Scientist: How does a nanobody grip a surface that mixes greasy side chains, exposed backbone and scattered charges? That is the problem on this heavy-metal-associated domain-containing protein from Micromonospora.

The target sequence: MNDTITYMLAVPGICCDRCESAVRRILEALPGVHRAHVSVAAGRAVVDADPVRVTAALLATALGAAGYPARLERL

The starting nanobody, numbered sequentially along its chain: QVQLQESGGGLVQAGGSLRLSCVASGRIDDDTQMVWFRQAPGKERKFVAAIYGGSTHYAESVKGRFTISRDNAKNTVHLQMNSLKPEDTAVYYCHSDHVVTGSEYWGKGTQVTVSS

Structure prediction before any mutation:
Amino acid sequence: MNDTITYMLAVPGICCDRCESAVRRILEALPGVHRAHVSVAAGRAVVDADPVRVTAALLATALGAAGYPARLERL
Amino acid sequence: QVQLQESGGGLVQAGGSLRLSCVASGRIDDDTQMVWFRQAPGKERKFVAAIYGGSTHYAESVKGRFTISRDNAKNTVHLQMNSLKPEDTAVYYCHSDHVVTGSEYWGKGTQVTVSS
């Protein structure tokens, strides 16, 4: 059984339901991401992932490349 | 460029303790996540523990027994391993992951062997 890590990312560019859906799809398409919960109100994404396959840098880079600069807030 | 060097591995009896250290040659800062992984012979690499800022996370199999910590002034991350079991036998790898630059680095690993 592989372990799961939960990443909390600040994504201030989430402005609406379309941005929320876009960010969720980007994150959930990454290999090893199990689930992403995205909040417009908080400007945050919470990502459950396989820590062997998914690093914080991978998440931030994928979002940044799509125009959603992100910063890891906590594990 | 960061180079990581692990130390502190060795042979220990079950129930014993070891303290691993990972020294970085370059600066590790508040945007650097440090992770310990381990890999037993013939097995896939497994997550052990991560530290970022003041937050830590542990694999369920080591929770309560292992403690990750870091000393930014010395560019060092530690893994305190208590109540060791034979299933903890593995090569332990230090990994750094910079969340702004995307840079990732691996140490060469240190062997931990826990005998019954």

Colleague: It has to cover nonpolar patches while giving buried polar groups a partner. Every structure and outcome here is computed, not measured. Each variant is compared with the incumbent, the best design so far.

Scientist: What about Gly102Thr in the nanobody's CDR3, where glycine only grazes the target's Ala57?

Colleague: It ranks worse, and no reliable pose emerges. Threonine restricts the backbone, which may be awkward for the loop in this design.

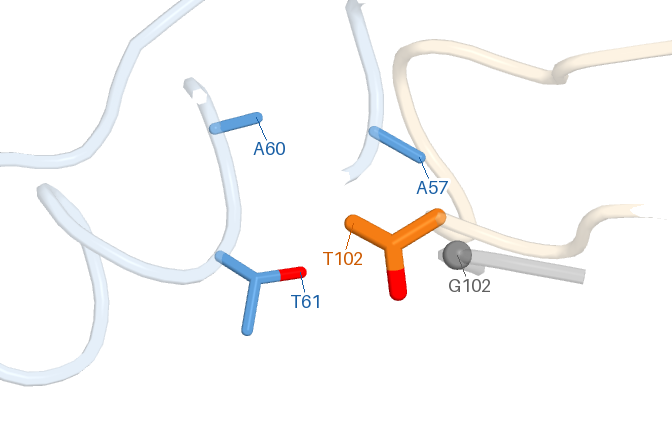
Gly102Thr near Ala57, Ala60 and Thr61, with the old side chain gray, the new one orange and target residues blue. These views use one predicted model apiece and draw its polar contacts as dashes; the description keeps to bonds found in a majority of the models.

Scientist: In CDR1, Asp31 forms a salt bridge with the target's Arg71. What does Asp31Gly do?

Colleague: It is predicted to impair binding, and the docking becomes uncertain. Glycine leaves the arginine without its countercharge, the likely cost.

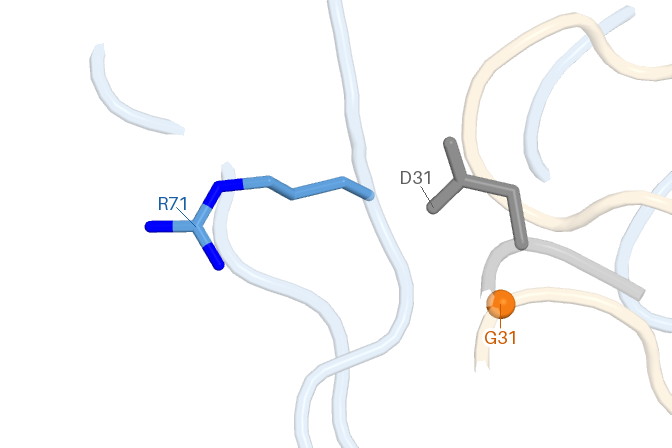
Asp31Gly beside the target's Arg71.

Scientist: And Asp31Tyr, replacing that same salt-bridging residue with a ring?

Colleague: It comes out behind in the prediction, with no dependable pose. Small and large neutral replacements both lose, suggesting that the negative charge matters.

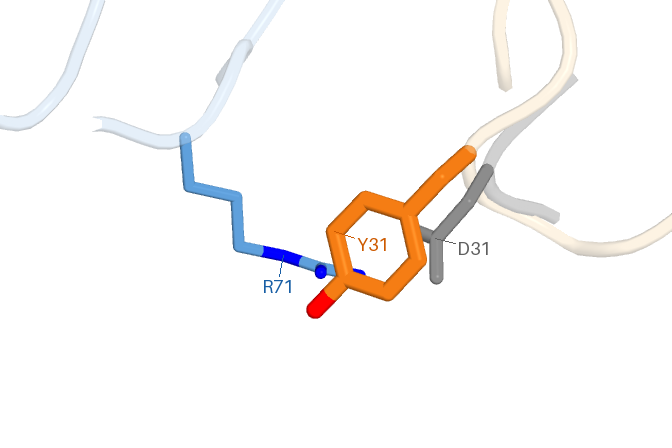
Asp31Tyr, laid onto the earlier pose, with the target's Arg71.

Scientist: Thr56 in CDR2 just brushes the target's Leu75. How does Thr56Val fare?

Colleague: It is less likely to bind, by the model, which cannot place it confidently. Valine keeps the shape but lacks the hydroxyl; so faint a contact doesn't explain the loss.

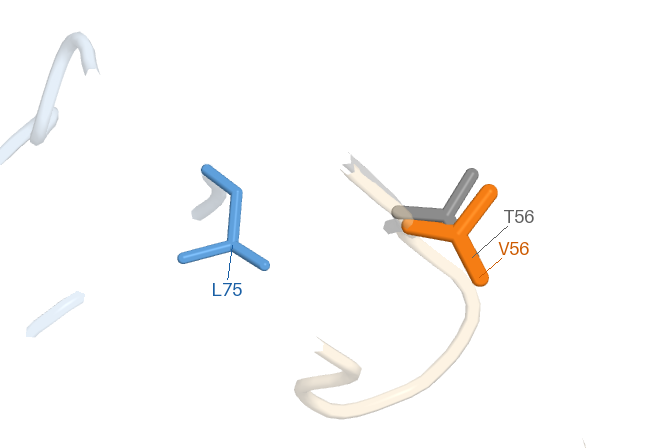
Thr56Val near the target's Leu75.

Scientist: Take His57Ile with Gly102Trp. The CDR2 histidine hydrogen-bonds to the backbone of the target's Thr4 and rests on Ile5, while Gly102 skims Ala57.

Colleague: The pair is predicted to be damaging and gives no trustworthy complex. Isoleucine cannot make that side-chain hydrogen bond, and tryptophan may crowd the target's helix, but the effects can't be separated here.

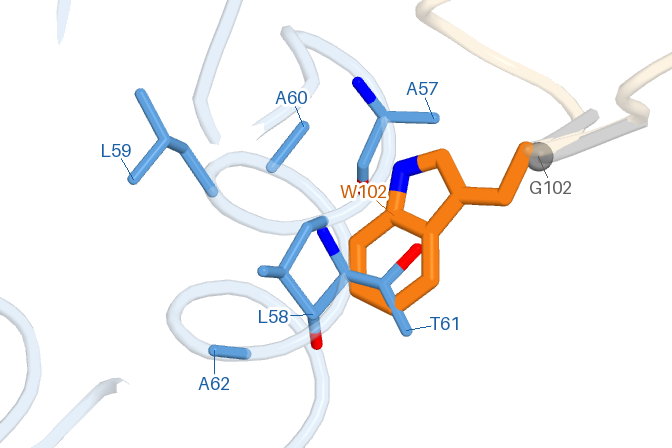
Gly102Trp, laid onto the earlier pose, beside the target's Ala57 through Ala62.

Scientist: What of Asp29Ser with His57Arg? Asp29 in CDR1 has no lasting target contact, and His57 has its hold on Thr4 and Ile5.

Colleague: That variant ranks worse, its pose unresolved. Arginine may be too long or too charged for this spot beside the target's strand, though either swap could be responsible.

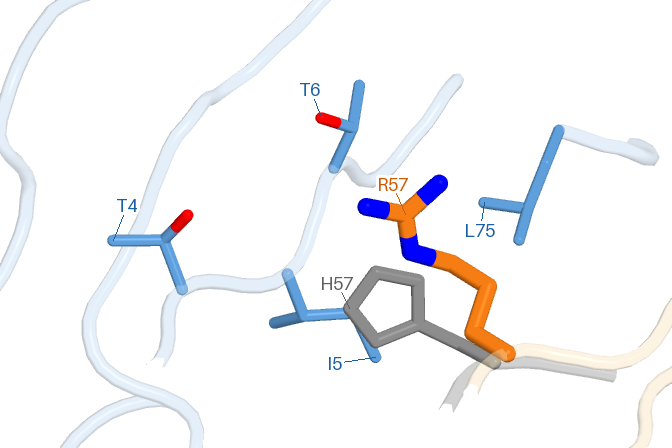
His57Arg with the target's Thr4, Ile5, Thr6 and Leu75.

Scientist: Gln33 in CDR1 lightly touches the target's Tyr7, Ala56, Leu72 and Leu75. Does Gln33Leu suit those neighbors?

Colleague: It is predicted to impair binding, and no convincing pose is found. Despite the greasy surroundings, this position may need a polar amide.

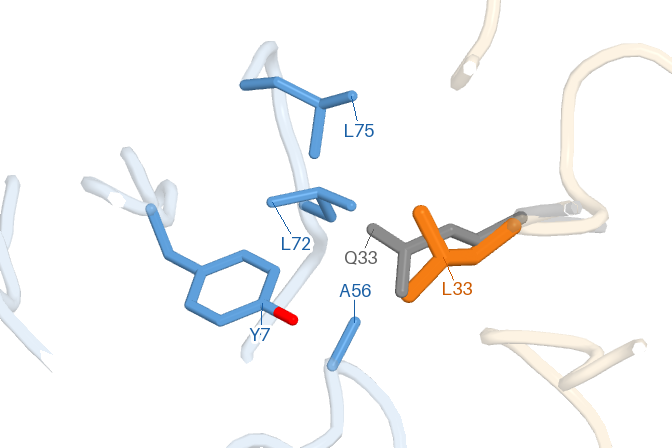
Gln33Leu, laid onto the earlier pose, among the target's Tyr7, Ala56, Leu72 and Leu75.

Scientist: Tyr52 in CDR2 lies against the target's Leu72 and Leu75 and hydrogen-bonds to the Leu72 backbone. What happens with Tyr52Phe?

Colleague: It comes out ahead in the prediction and becomes the incumbent. Phe52 still covers both leucines and also meets Glu73. In this arrangement, ring packing seems to be worth more than the hydroxyl's bond.

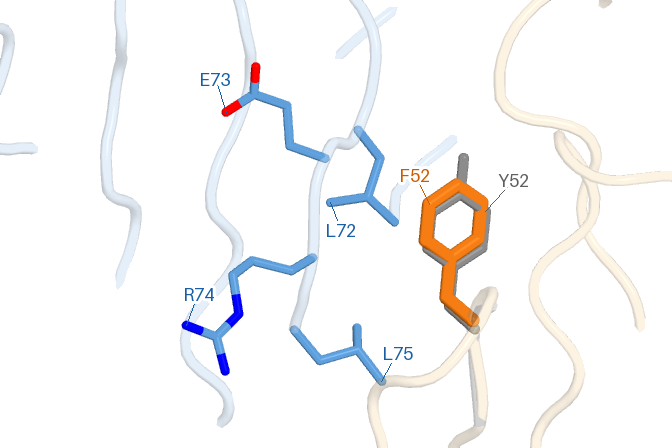
Tyr52Phe with the target's Leu72, Glu73, Arg74 and Leu75.

Scientist: With Phe52 in place, Ser55 in CDR2 sits against the target's Arg74 and Leu75. How about Ser55Val?

Colleague: It ranks far worse, and the model settles on no pose. A branched, nonpolar side chain may fit poorly where the loop presses against the target's tail.

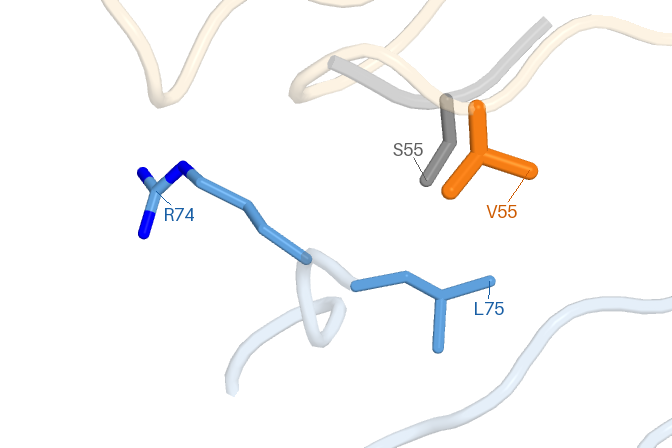
Ser55Val beside the target's Arg74 and Leu75.

Scientist: And His57Ile alone, replacing the histidine that bonds to Thr4's backbone and leans on Ile5?

Colleague: It is much less likely to bind, by the model, and cannot be docked reliably. This isolates the swap, and suggests that the target's backbone needs a polar partner here.

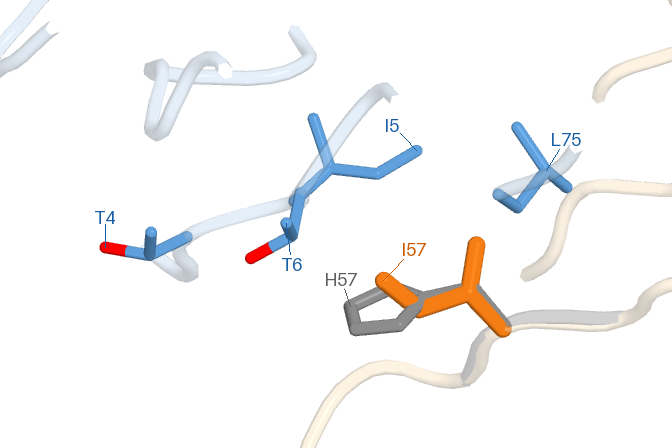
His57Ile, laid onto the earlier pose, with the target's Thr4, Ile5, Thr6 and Leu75.

Scientist: Gly102 now makes glancing contact with the target's Ala57 and Thr61. What does Gly102Pro do?

Colleague: It is predicted to be severely damaging, leaving the pose uncertain. Proline locks the backbone and removes its amide hydrogen, which could distort CDR3.

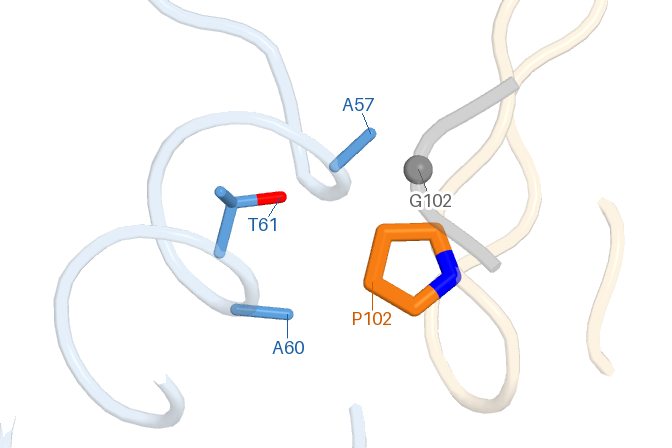
Gly102Pro near the target's Ala57, Ala60 and Thr61.

Scientist: Consider His57Gln with Gly102Thr, again replacing the partner of Thr4 and Ile5 and the glycine near Ala57 and Thr61.

Colleague: The pair is predicted to be tolerated, ranking about level, so the incumbent stays. Gln57 lies against the target's Ile5 and Thr6 and hydrogen-bonds to the Thr6 backbone. Thr102 rests on Ala57, while Phe52 loses Leu75. Since threonine alone lost in the starting design, glutamine may offset a cost, or its effect may depend on context.

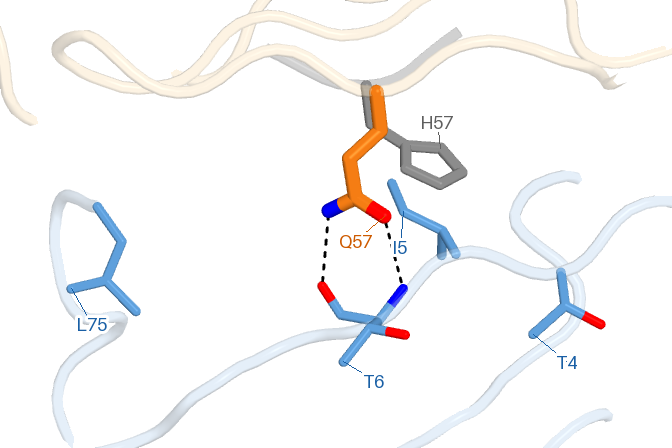
His57Gln with the target's Thr4, Ile5, Thr6 and Leu75.

Scientist: Back at Ser55, against Arg74 and Leu75, how does the flexible side chain of Ser55Met fare?

Colleague: It comes out far behind in the prediction, without a credible pose. Methionine isn't branched, so added bulk or the missing hydroxyl is a likelier problem than branching.

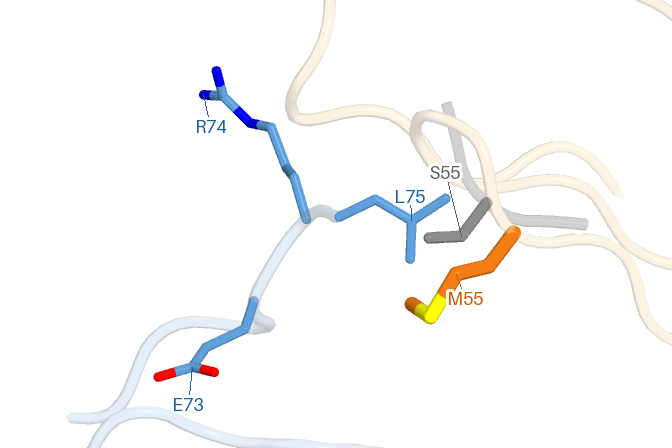
Ser55Met near the target's Glu73, Arg74 and Leu75.

Scientist: And Ser55Trp, offering Arg74 and Leu75 a broad ring in place of serine?

Colleague: It is predicted to impair binding sharply, with no firm placement. Valine, methionine and tryptophan together suggest that this position favors something small and polar.

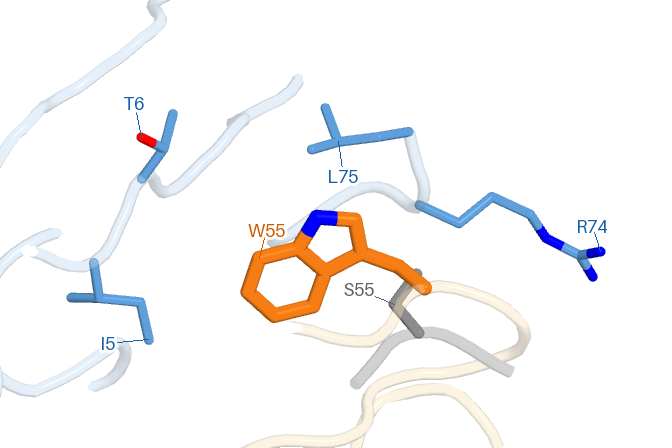
Ser55Trp with the target's Ile5, Thr6, Arg74 and Leu75.

Scientist: What about Gly53Pro with His57Gln? Gly53 in CDR2 has no consistent target contact, and His57 still engages Thr4 and Ile5.

Colleague: This variant ranks far better, and both swaps carry forward. Pro53 meets the target's Leu72, while Gln57 again lies on Ile5 and Thr6 and bonds to the Thr6 backbone. The nanobody's Asp30 gains packing and a salt bridge with Arg74, Gln33 settles on Ala56, and Phe52 leaves Leu72, Glu73 and Leu75. Proline may stiffen CDR2 in a shape that suits glutamine's bond, but neither swap is tested alone, so the credit belongs to the pair.

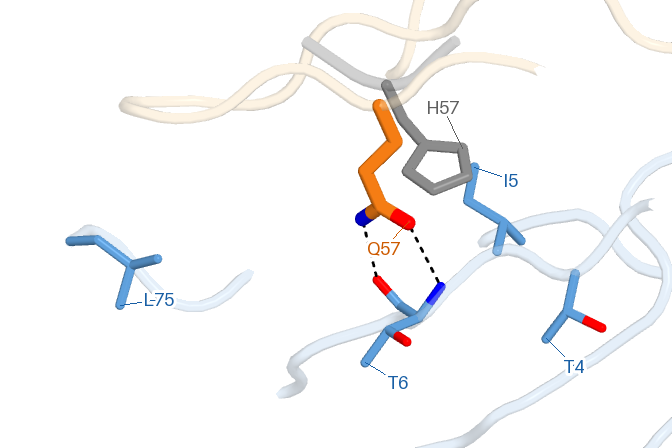
His57Gln beside the target's Thr4, Ile5, Thr6 and Leu75.

Scientist: Asp29 still has no stable contact with the target. What does Asp29Ser do by itself?

Colleague: It comes out behind in the prediction. Ser29 makes no steady contact either, yet Val99 in CDR3 loses its packing on the target's Ala60. An indirect effect on loop shape is possible, but the contacts don't establish a cause.

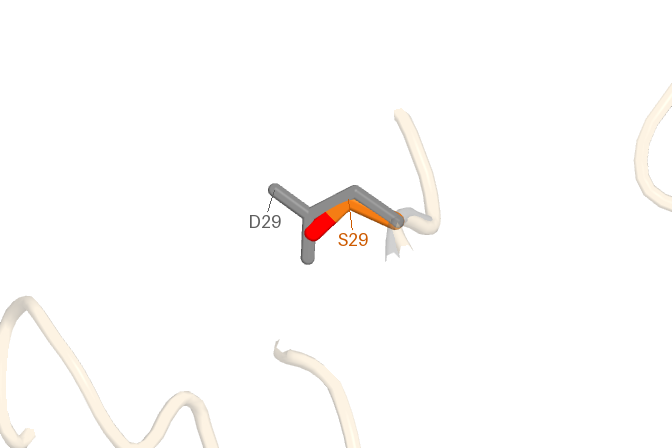
Asp29Ser, with no target residue close enough to be drawn.

Scientist: Phe52 now rests on the target's Ile5 and Tyr7. What happens with the reversal, Phe52Tyr?

Colleague: It is predicted to improve binding and takes over as incumbent. Tyr52 touches Leu72 and hydrogen-bonds to the backbone of the target's Met8. Gln33 gains a hydrogen bond to Tyr7 and lets go of Ala56. The hydroxyl that was better removed earlier now has a different partner, so its value seems to depend on how the loop positions the ring.

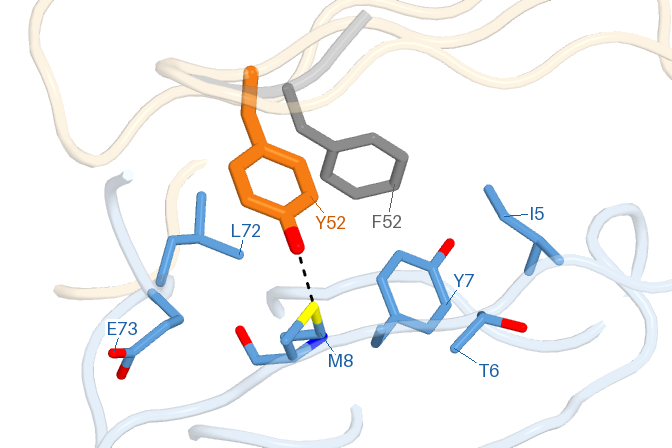
Phe52Tyr with the target's Ile5, Thr6, Tyr7, Met8, Leu72 and Glu73.

Scientist: Gln33 now both touches and hydrogen-bonds to the target's Tyr7. How does Gln33Asn fare?

Colleague: It is more likely to bind, by the model, and is kept. Asn33 preserves those contacts and adds packing on Ala56, while Tyr52 gains contact with Tyr7. The shorter amide probably fits more snugly while retaining the polarity that leucine lacked.

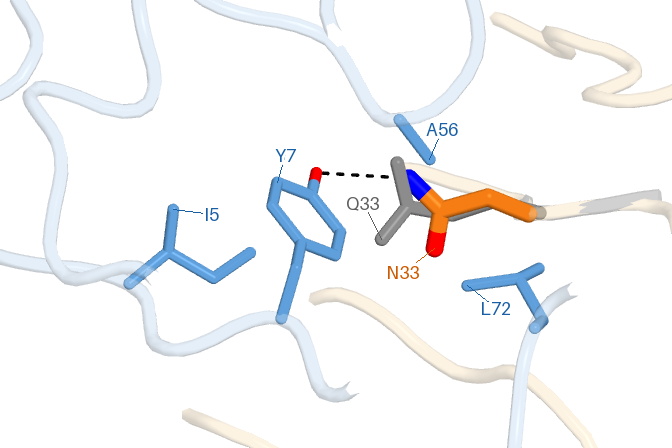
Gln33Asn among the target's Ile5, Tyr7, Ala56 and Leu72.

Scientist: Which design is best overall?

Colleague: That one, carrying Gln33Asn, Gly53Pro and His57Gln, with Tyr52 restored. It ranks far better than the start, and its predicted interface is confident.

Its sequence: QVQLQESGGGLVQAGGSLRLSCVASGRIDDDTNMVWFRQAPGKERKFVAAIYPGSTQYAESVKGRFTISRDNAKNTVHLQMNSLKPEDTAVYYCHSDHVVTGSEYWGKGTQVTVSS

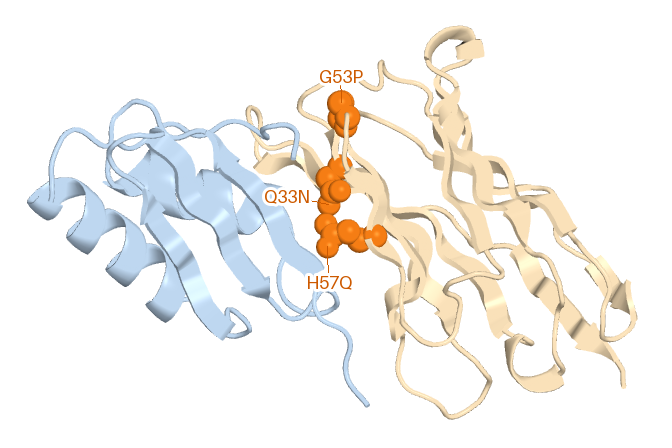
The final complex, target pale blue and nanobody pale orange, with side chains that differ from the start as orange spheres.

Scientist: So what does this target want from a binder?

Colleague: The predictions favor polar partners along the target's first strand: the nanobody's Gln57 for the Thr6 backbone, Tyr52 for the Met8 backbone, and the short amide of Asn33 for Tyr7. They also favor an acid at position 31 facing Arg71, a small polar Ser55 against Leu75, and Pro53, which ends up against Arg74, paired with Gln57.

Other modelled contacts are never varied, so their importance is inferred. In the framework, Phe37 and Phe47 cover the target's Pro51, and Glu60 makes a backbone hydrogen bond with Asp3. In CDR3, Asp97 bonds to the backbone of Ala56 and Ala57, Glu104 bonds to Thr55, and Val99 packs among Ala56, Ala60, Arg71 and Leu72.

The predictions disfavor neutralizing the nanobody's Asp31, putting proline at 102, or changing Asp29 to serine merely because it looks idle. Above all, they disfavor trading the polar side chains at 33, 55, 56 and 57 for greasy ones, even where the neighboring target surface is nonpolar.